# Designing a minibinder against an Rrf2 family regulator

The target is an Rrf2 family transcriptional regulator from Spirochaetota: MRITTKGRYALKAILFLAKYHDGSPISIKEISSAEHISPEFLEQLFFKLKKAQIISSVRGPGGGFSLSKDLNTISVKDVFDAVGEGLDLTPCTSCDDDTPACVNQEECLSYDVWKAAADQIQGFFGTLSLKNILDGNVRNFFDPEKELN

The starting binder has 64 residues: PSELGLTEAEERAADRAFERYENEPLPEDDPYYRAARLYMRAPYDGEDADEIIARLRAVLAQIQ

Modelled complex:
Amino acid sequence: MRITTKGRYALKAILFLAKYHDGSPISIKEISSAEHISPEFLEQLFFKLKKAQIISSVRGPGGGFSLSKDLNTISVKDVFDAVGEGLDLTPCTSCDDDTPACVNQEECLSYDVWKAAADQIQGFFGTLSLKNILDGNVRNFFDPEKELN
Amino acid sequence: PSELGLTEAEERAADRAFERYENEPLPEDDPYYRAARLYMRAPYDGEDADEIIARLRAVLAQIQ
């Protein structure tokens, strides 16, 4: 399993937007410079995030992008889904053109293991909000000692 | 109607152009390439937004 540049850069860019938003939209040029993402790739990512209604845009002088939702309502899974970041653990859970599907996939017990693991990972990203990340809570997300404090 | 003022036919053509841009190596002078780039810029380009929309409509007419 590997997170591609789609997911990595989308998350970096939207976190920059979330962290440095001061009531004014932030330009593609500003995000591109700060996060070292080409403007052309960032335009693609933000177009998809906008179509998913995660961000909004403002035209005119001082225009750019801003979040369209509260930080606690935007999950990492929402960002990944918007930009088309897939999370396959093995070829047998993927429609990879280079590898034929396993002929006994429907009765394959090891397939159930990989599917269950992938579901757990997607579930984790679905519960992890941008607010959790900006508050620094990711390291403590599964820490039972945090619950005792 | 779209937030850019495009007709439904224009919006569909723009969406098709973006899909091709994303999935094919188009040359920079290809009308689908130009339409996709203008379409992505139009919602947020502050200095020339109305001009970009006008150019987008002209390019979309070429590929309809």
């Amino acid at each position: 399993m590997r997170i591609t540049t789609k997911g990595r850069y989308a998350l970096k860019a939207i976190l920059f937007l979330a962290k440095y938003h001061d009531g004014s939209p932030i330009s593609i040029k500003e995000i591109s410079s700060a996060e070292h993402i080409s403007p052309e790739f960032l335009e693609q990512l933000f177009f998809k995030l906008k179509k998913a209604q995660i961000i909004s845009s403002v035209r005119g002088p001082g225009g750019g992008f801003s979040l369209s939702k509260d930080l606690n309502t935007i999950s990492v899974k929402d960002v990944f889904d918007a930009v088309g970041e897939g999370l396959d653990l093995t070829p047998c859970t993927s429609c990879d053109d280079d590898t034929p599907a396993c002929v006994n996939q429907e009765e394959c017990l090891s397939y159930d293991v990989w599917k269950a693991a992938a579901d757990q990972i997607q579930g984790f990203f679905g519960t992890l909000s941008l607010k959790n990340i900006l508050d620094g809570n990711v390291r403590n997300f599964f820490d039972p000692e945090k619950e005792l404090n | 109607p779209s937030e850019l003022g495009l007709t439904e036919a224009e919006e569909r053509a723009a969406d098709r152009a973006f899909e091709r841009y994303e999935n094919e190596p188009l040359p920079e002078d290809d009308p689908y390439y130009r339409a996709a780039r203008l379409y992505m810029r139009a919602p947020y380009d502050g200095e020339d937004a109305d001009e970009i929309i006008a150019r987008l409509r002209a390019v979309l007419a070429q590929i309809q």

The target site includes a helical face with acidic E40 and E43, polar Q44, aromatic F47 and basic K48, K50 and K51. It also takes in I28, strand residues S57 and F65, and the loop between those two. Structures and outcomes alike are computed predictions, not laboratory measurements.

Each step swaps binder residues in the best design so far and is compared with it. The starting binder cannot be placed reliably on the target, so its contacts are unknown.

## The binder's helical framework

Step 1. How does F18W, in helix 1, rank against the starting design?

Result: The original is predicted to bind more strongly. Neither can be positioned with confidence, so contacts offer no explanation.

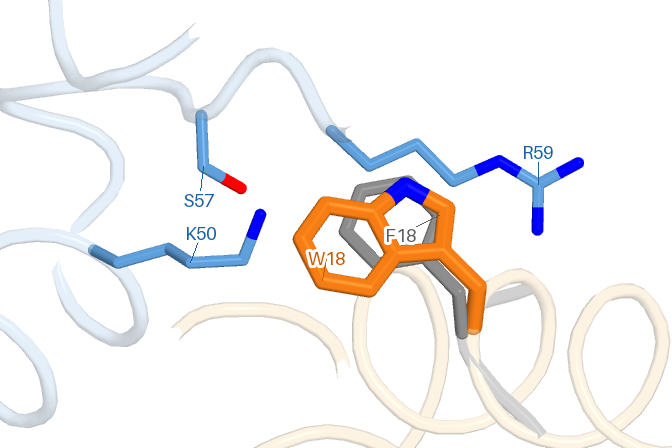
F18W near target K50, S57 and R59, with the old binder laid onto the new pose, the old side chain gray, the new one orange and target residues blue. Each close-up shows one of several predicted models, with close polar atoms joined by dashes; some don't hold up in repeat predictions, and the text doesn't count them.

Step 2. What's the verdict on E22G, also in helix 1?

Result: Unfavourable, with weaker predicted binding. The placement remains uncertain, though glycine may loosen the helix.

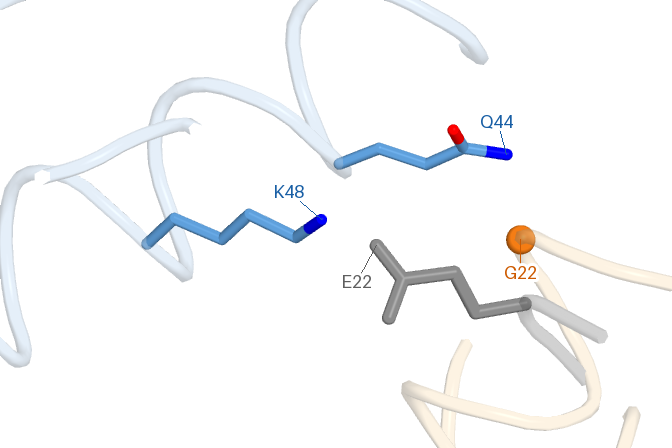
E22G with target Q44 and K48.

Step 3. Would E22A in helix 1, together with I53V in helix 3, compromise the binder's hold?

Result: Yes, the modelled hold weakens. Both side chains shrink, but neither swap can be singled out.

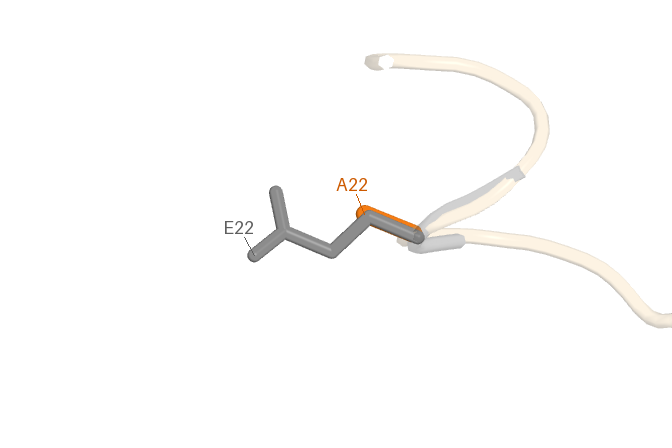
E22A, with the old binder laid onto the new pose and no target residue close enough to draw.

Step 4. Which binds more strongly, the starting design or a variant with M40P in helix 2 and G46I in a loop?

Result: The starting design, by prediction. Proline can disrupt a helix and isoleucine restricts a loop, so either could be responsible.

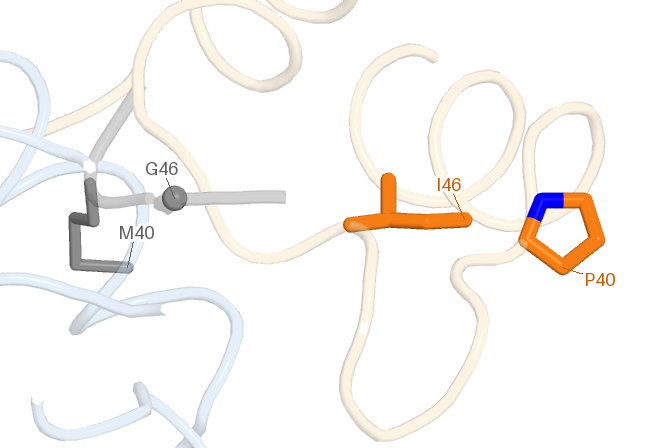
M40P and G46I, with the old binder laid onto the new pose and no target residue close enough to draw.

Step 5. How does D15E, in helix 1, fare?

Result: Favourably: predicted binding improves, and the swap is kept. The binder now has a credible placement, with E15 forming a salt bridge to target K51. Glutamate's extra methylene probably helps the same charge reach the lysine.

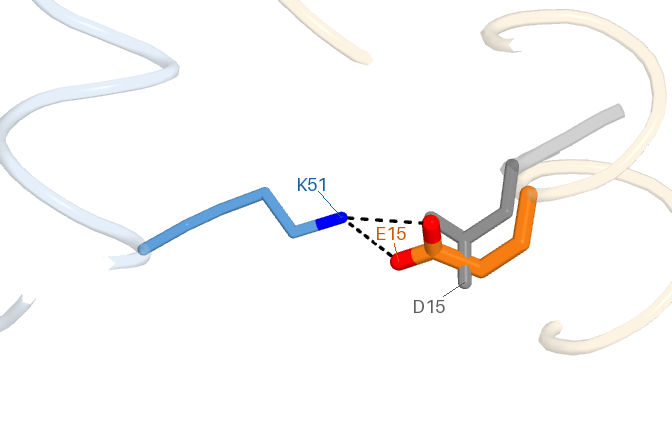
D15E with target K51.

Step 6. With E15 present, F18 lies against target F47 and K48. Would F18W compromise the hold here?

Result: Unlikely; the predicted hold stays about the same. The larger ring also reaches target K51, for no clear gain, so F18 stays.

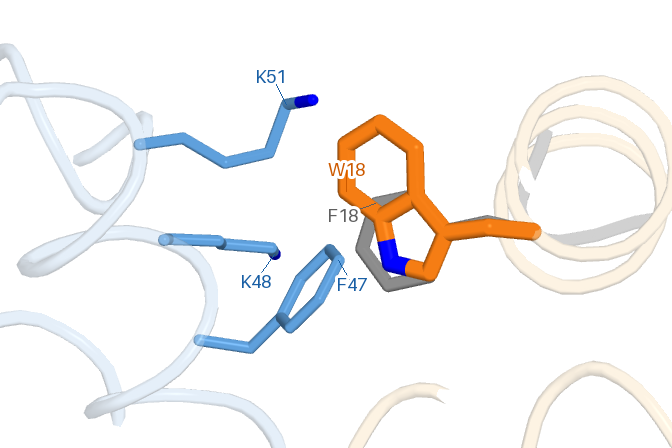
F18W with target F47, K48 and K51.

## Charged residues and the loops

Step 7. Binder R41, in helix 2, only grazes target E43. How does R41M rank?

Result: The best design so far is predicted to bind more strongly, and the variant's placement is uncertain. Arginine's positive charge may suit this acidic patch even with little direct contact.

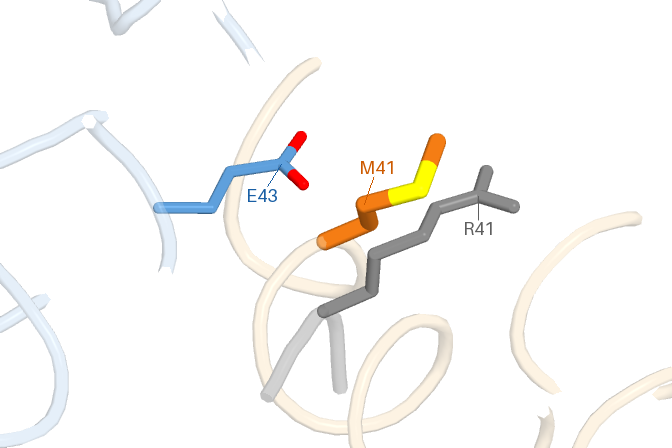
R41M with target E43.

Step 8. Binder E3, in the opening loop, forms a salt bridge with target K50. What's the verdict on E3K?

Result: Unfavourable, with weaker computed binding and no dependable docking. The swap removes K50's acidic partner and probably adds repulsion.

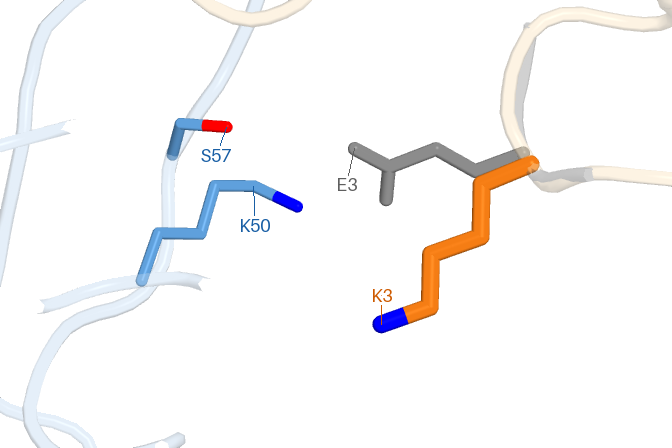
E3K with target K50 and S57, the variant laid onto the earlier design's pose.

Step 9. Binder loop residue P43 rests against target K50, and its backbone hydrogen-bonds to target S57. Would P43D compromise the hold?

Result: Yes, the predicted hold weakens and the pose becomes doubtful. An acid might seem suited to K50, but proline's ring probably supplies packing and shapes the backbone for S57.

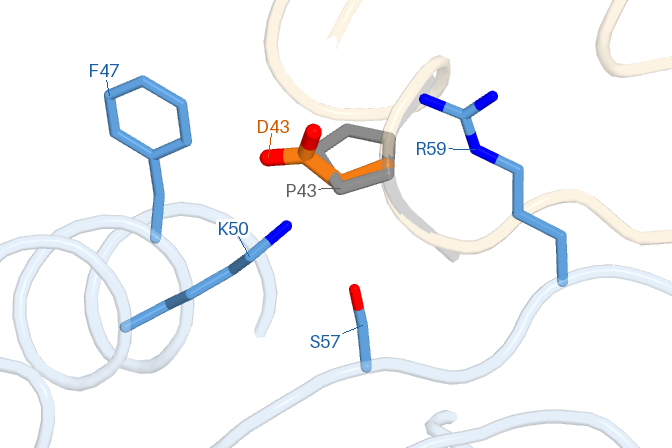
P43D with target F47, K50, S57 and R59.

Step 10. How does E3S, at the binder acid that pairs with target K50, rank?

Result: The glutamate version is expected to bind more strongly, and the variant has no settled position. Since neutral serine also falls short, losing the salt bridge seems costly even without repulsion.

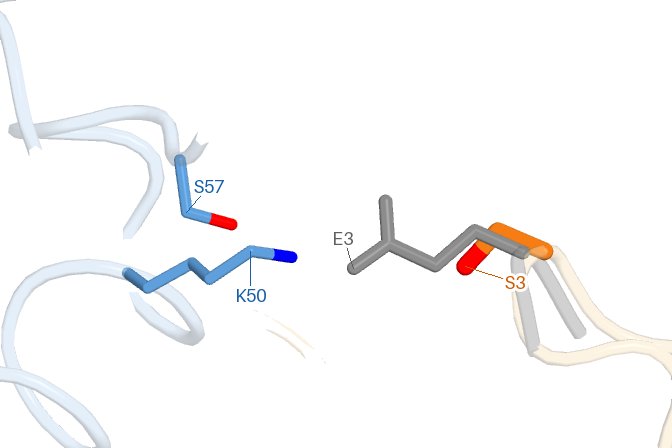
E3S with target K50 and S57, the variant laid onto the earlier design's pose.

Step 11. Binder E22 makes a salt bridge with target K48. How does E22N fare?

Result: Unfavourably: modelled binding weakens and the placement is unreliable. Asparagine can hydrogen-bond but lacks the charge that K48 seems to favor.

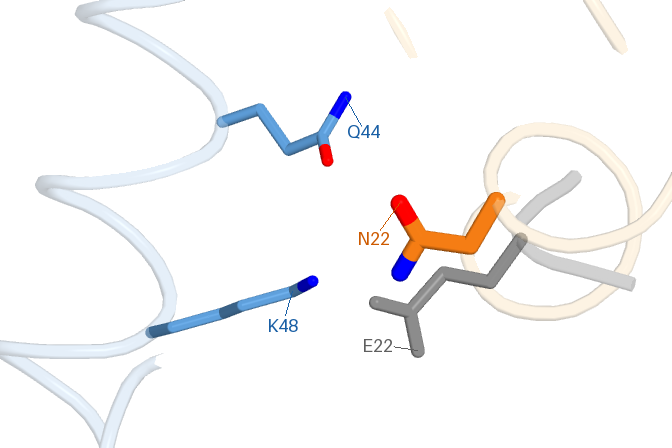
E22N with target Q44 and K48.

Step 12. Binder Y21, in helix 1, leans on target Q44 and hydrogen-bonds to it, while R41 brushes target E43. Would Y21F with R41E compromise the hold?

Result: Yes, the predicted hold is far weaker, with no trustworthy pose. Y21 loses its hydroxyl and position 41 turns acidic beside an acid. Both could hurt, but their shares are unknown.

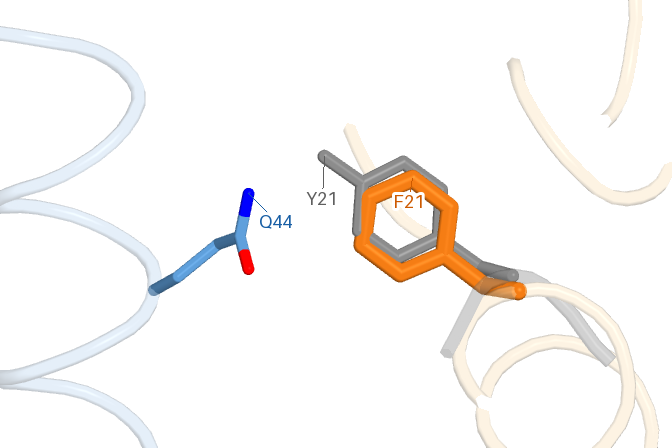
Y21F with target Q44, the variant laid onto the earlier design's pose.

## The target's G60 loop and helical face

Step 13. Binder loop residue D45 makes only glancing contact with target R59 and G60. How does D45A rank?

Result: The variant is predicted to bind far more strongly and is carried forward. The backbones of A45 and G46 now hydrogen-bond to the backbone of target G60, and binder Y44 settles against target G64. A small nonpolar side chain probably lets the two loops draw together.

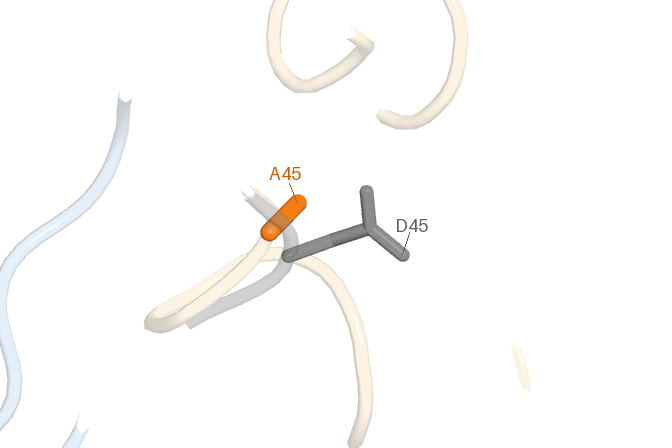
D45A, with no target residue close enough to draw.

Step 14. Binder A45 bonds to target G60 through its backbone. What's the verdict on A45S?

Result: Strongly unfavourable, with far weaker predicted binding. S45 keeps that bond, but G46 loses its own, and binder I53 loses contact with target R59. Like aspartate, serine may favor a different loop shape, since both can hydrogen-bond to nearby backbone.

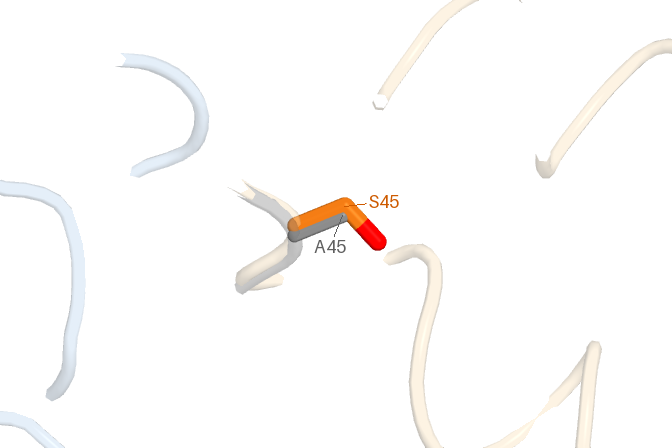
A45S, with no target residue close enough to draw.

Step 15. Binder E22 now lies along target K48 as well as pairing with its charge. Would E22G compromise the hold here?

Result: Yes, the computed hold is far weaker and the docking uncertain. Glycine gives up both interactions and may destabilize helix 1.

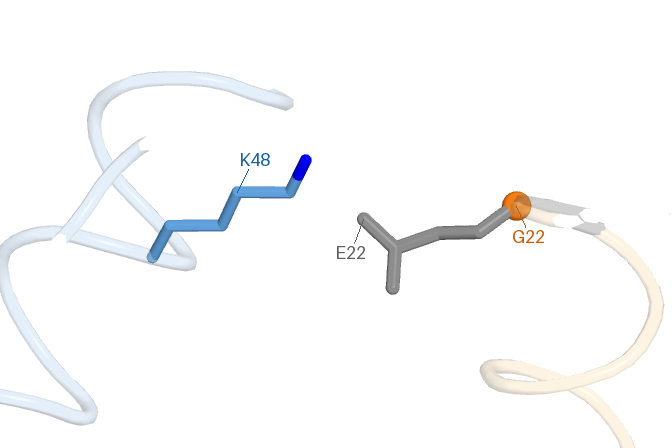
E22G with target K48, the variant laid onto the earlier design's pose.

Step 16. Binder F18 sits against target F47 and K48, and E22 against K48 with a salt bridge. How does F18W with E22D rank?

Result: The variant is predicted to bind more strongly, and both swaps are kept. W18 adds contact with target K51, while D22 retains the salt bridge without the packing. The larger ring and shorter acid may fit well together. However, F18W alone did not help earlier designs and E22D is untested alone, so neither earns separate credit.

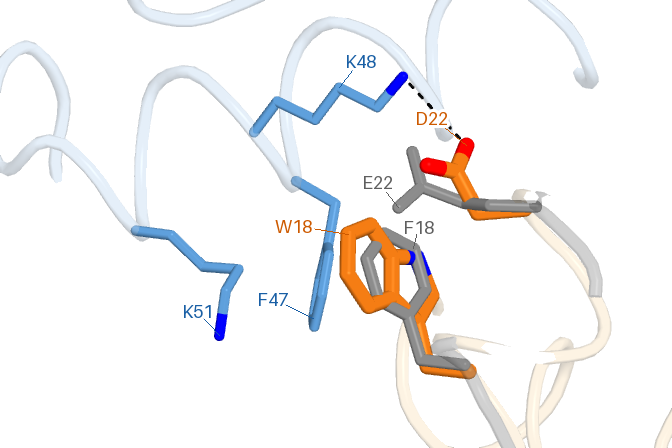
F18W and E22D with target F47, K48 and K51.

Step 17. Binder Y21 contacts and hydrogen-bonds to target Q44, and Y39, in helix 2, touches target F47. How do Y21F and Y39W fare together?

Result: Very unfavourably: predicted binding is far weaker and the pose is in doubt. Y21F appears in both this loss and step 12, which casts suspicion on the missing hydroxyl, but tryptophan could also crowd F47.

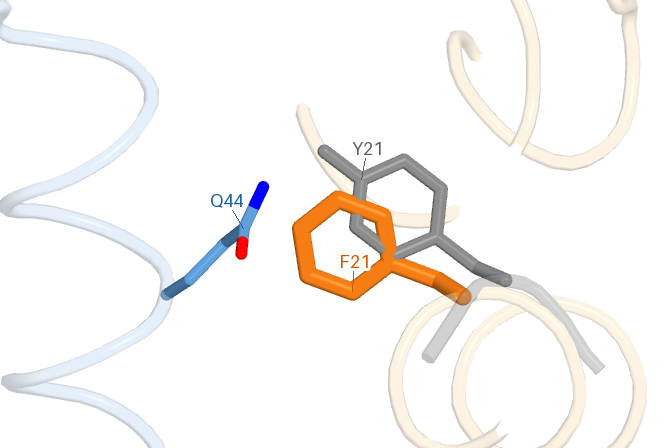
Y21F with target Q44.

Step 18. Would A45P, where the binder's backbone meets target G60, compromise the hold?

Result: Yes, the modelled hold is far weaker, and the binder cannot be placed reliably. Proline has no backbone NH and restricts the chain's angles, which probably spoils the pairing between the loops.

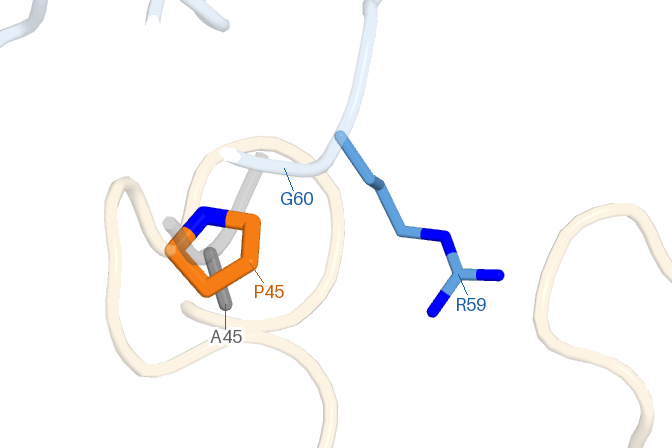
A45P with target R59 and G60.

## What this target wants from a binder

The best design comes from step 16 and carries D15E, F18W, E22D and D45A: PSELGLTEAEERAAERAWERYDNEPLPEDDPYYRAARLYMRAPYAGEDADEIIARLRAVLAQIQ

It is predicted to bind far more strongly than the starting design, with a confidently modelled interface.

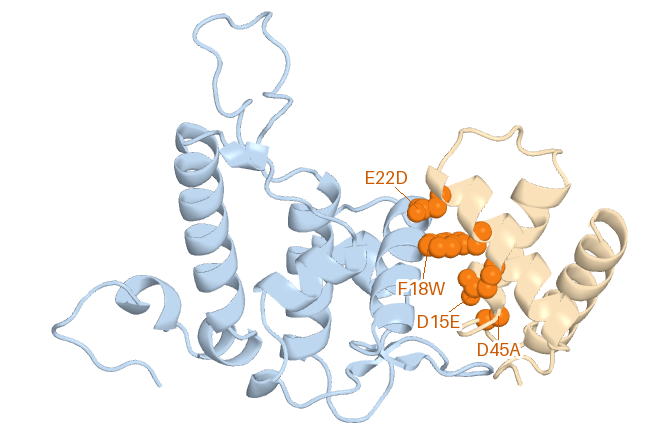
The final complex, with the target pale blue, the binder pale orange and side chains that differ from the start as orange spheres.

The predictions favor an acidic partner for each target lysine: binder E3 for K50, E15 for K51, and D22 or E22 for K48. Reach seems to matter at 15, where glutamate beats aspartate.

They also favor a binder loop that fits closely against target G60, with proline at 43, alanine at 45 and the backbone of G46 joining in. Alongside it, binder Y44 contacts target I28, E43, G64 and F65, while L4, A49 and I53 surround target R59.

On the helical face, the model places binder W18, Y39 and M40 around target F47, with an aromatic ring suiting position 18. Binder Y21 offers its hydroxyl to target Q44, and R37 pairs with target E40 and E43. Positions such as 37 and 44 are untested, so their importance is inferred from contacts alone.

The predictions argue against removing the negative charge at 3 or 22, replacing P43 with aspartate, giving up R41, or putting aspartate, serine or proline at 45. Y21 is best retained too, although it is only ever changed alongside another residue.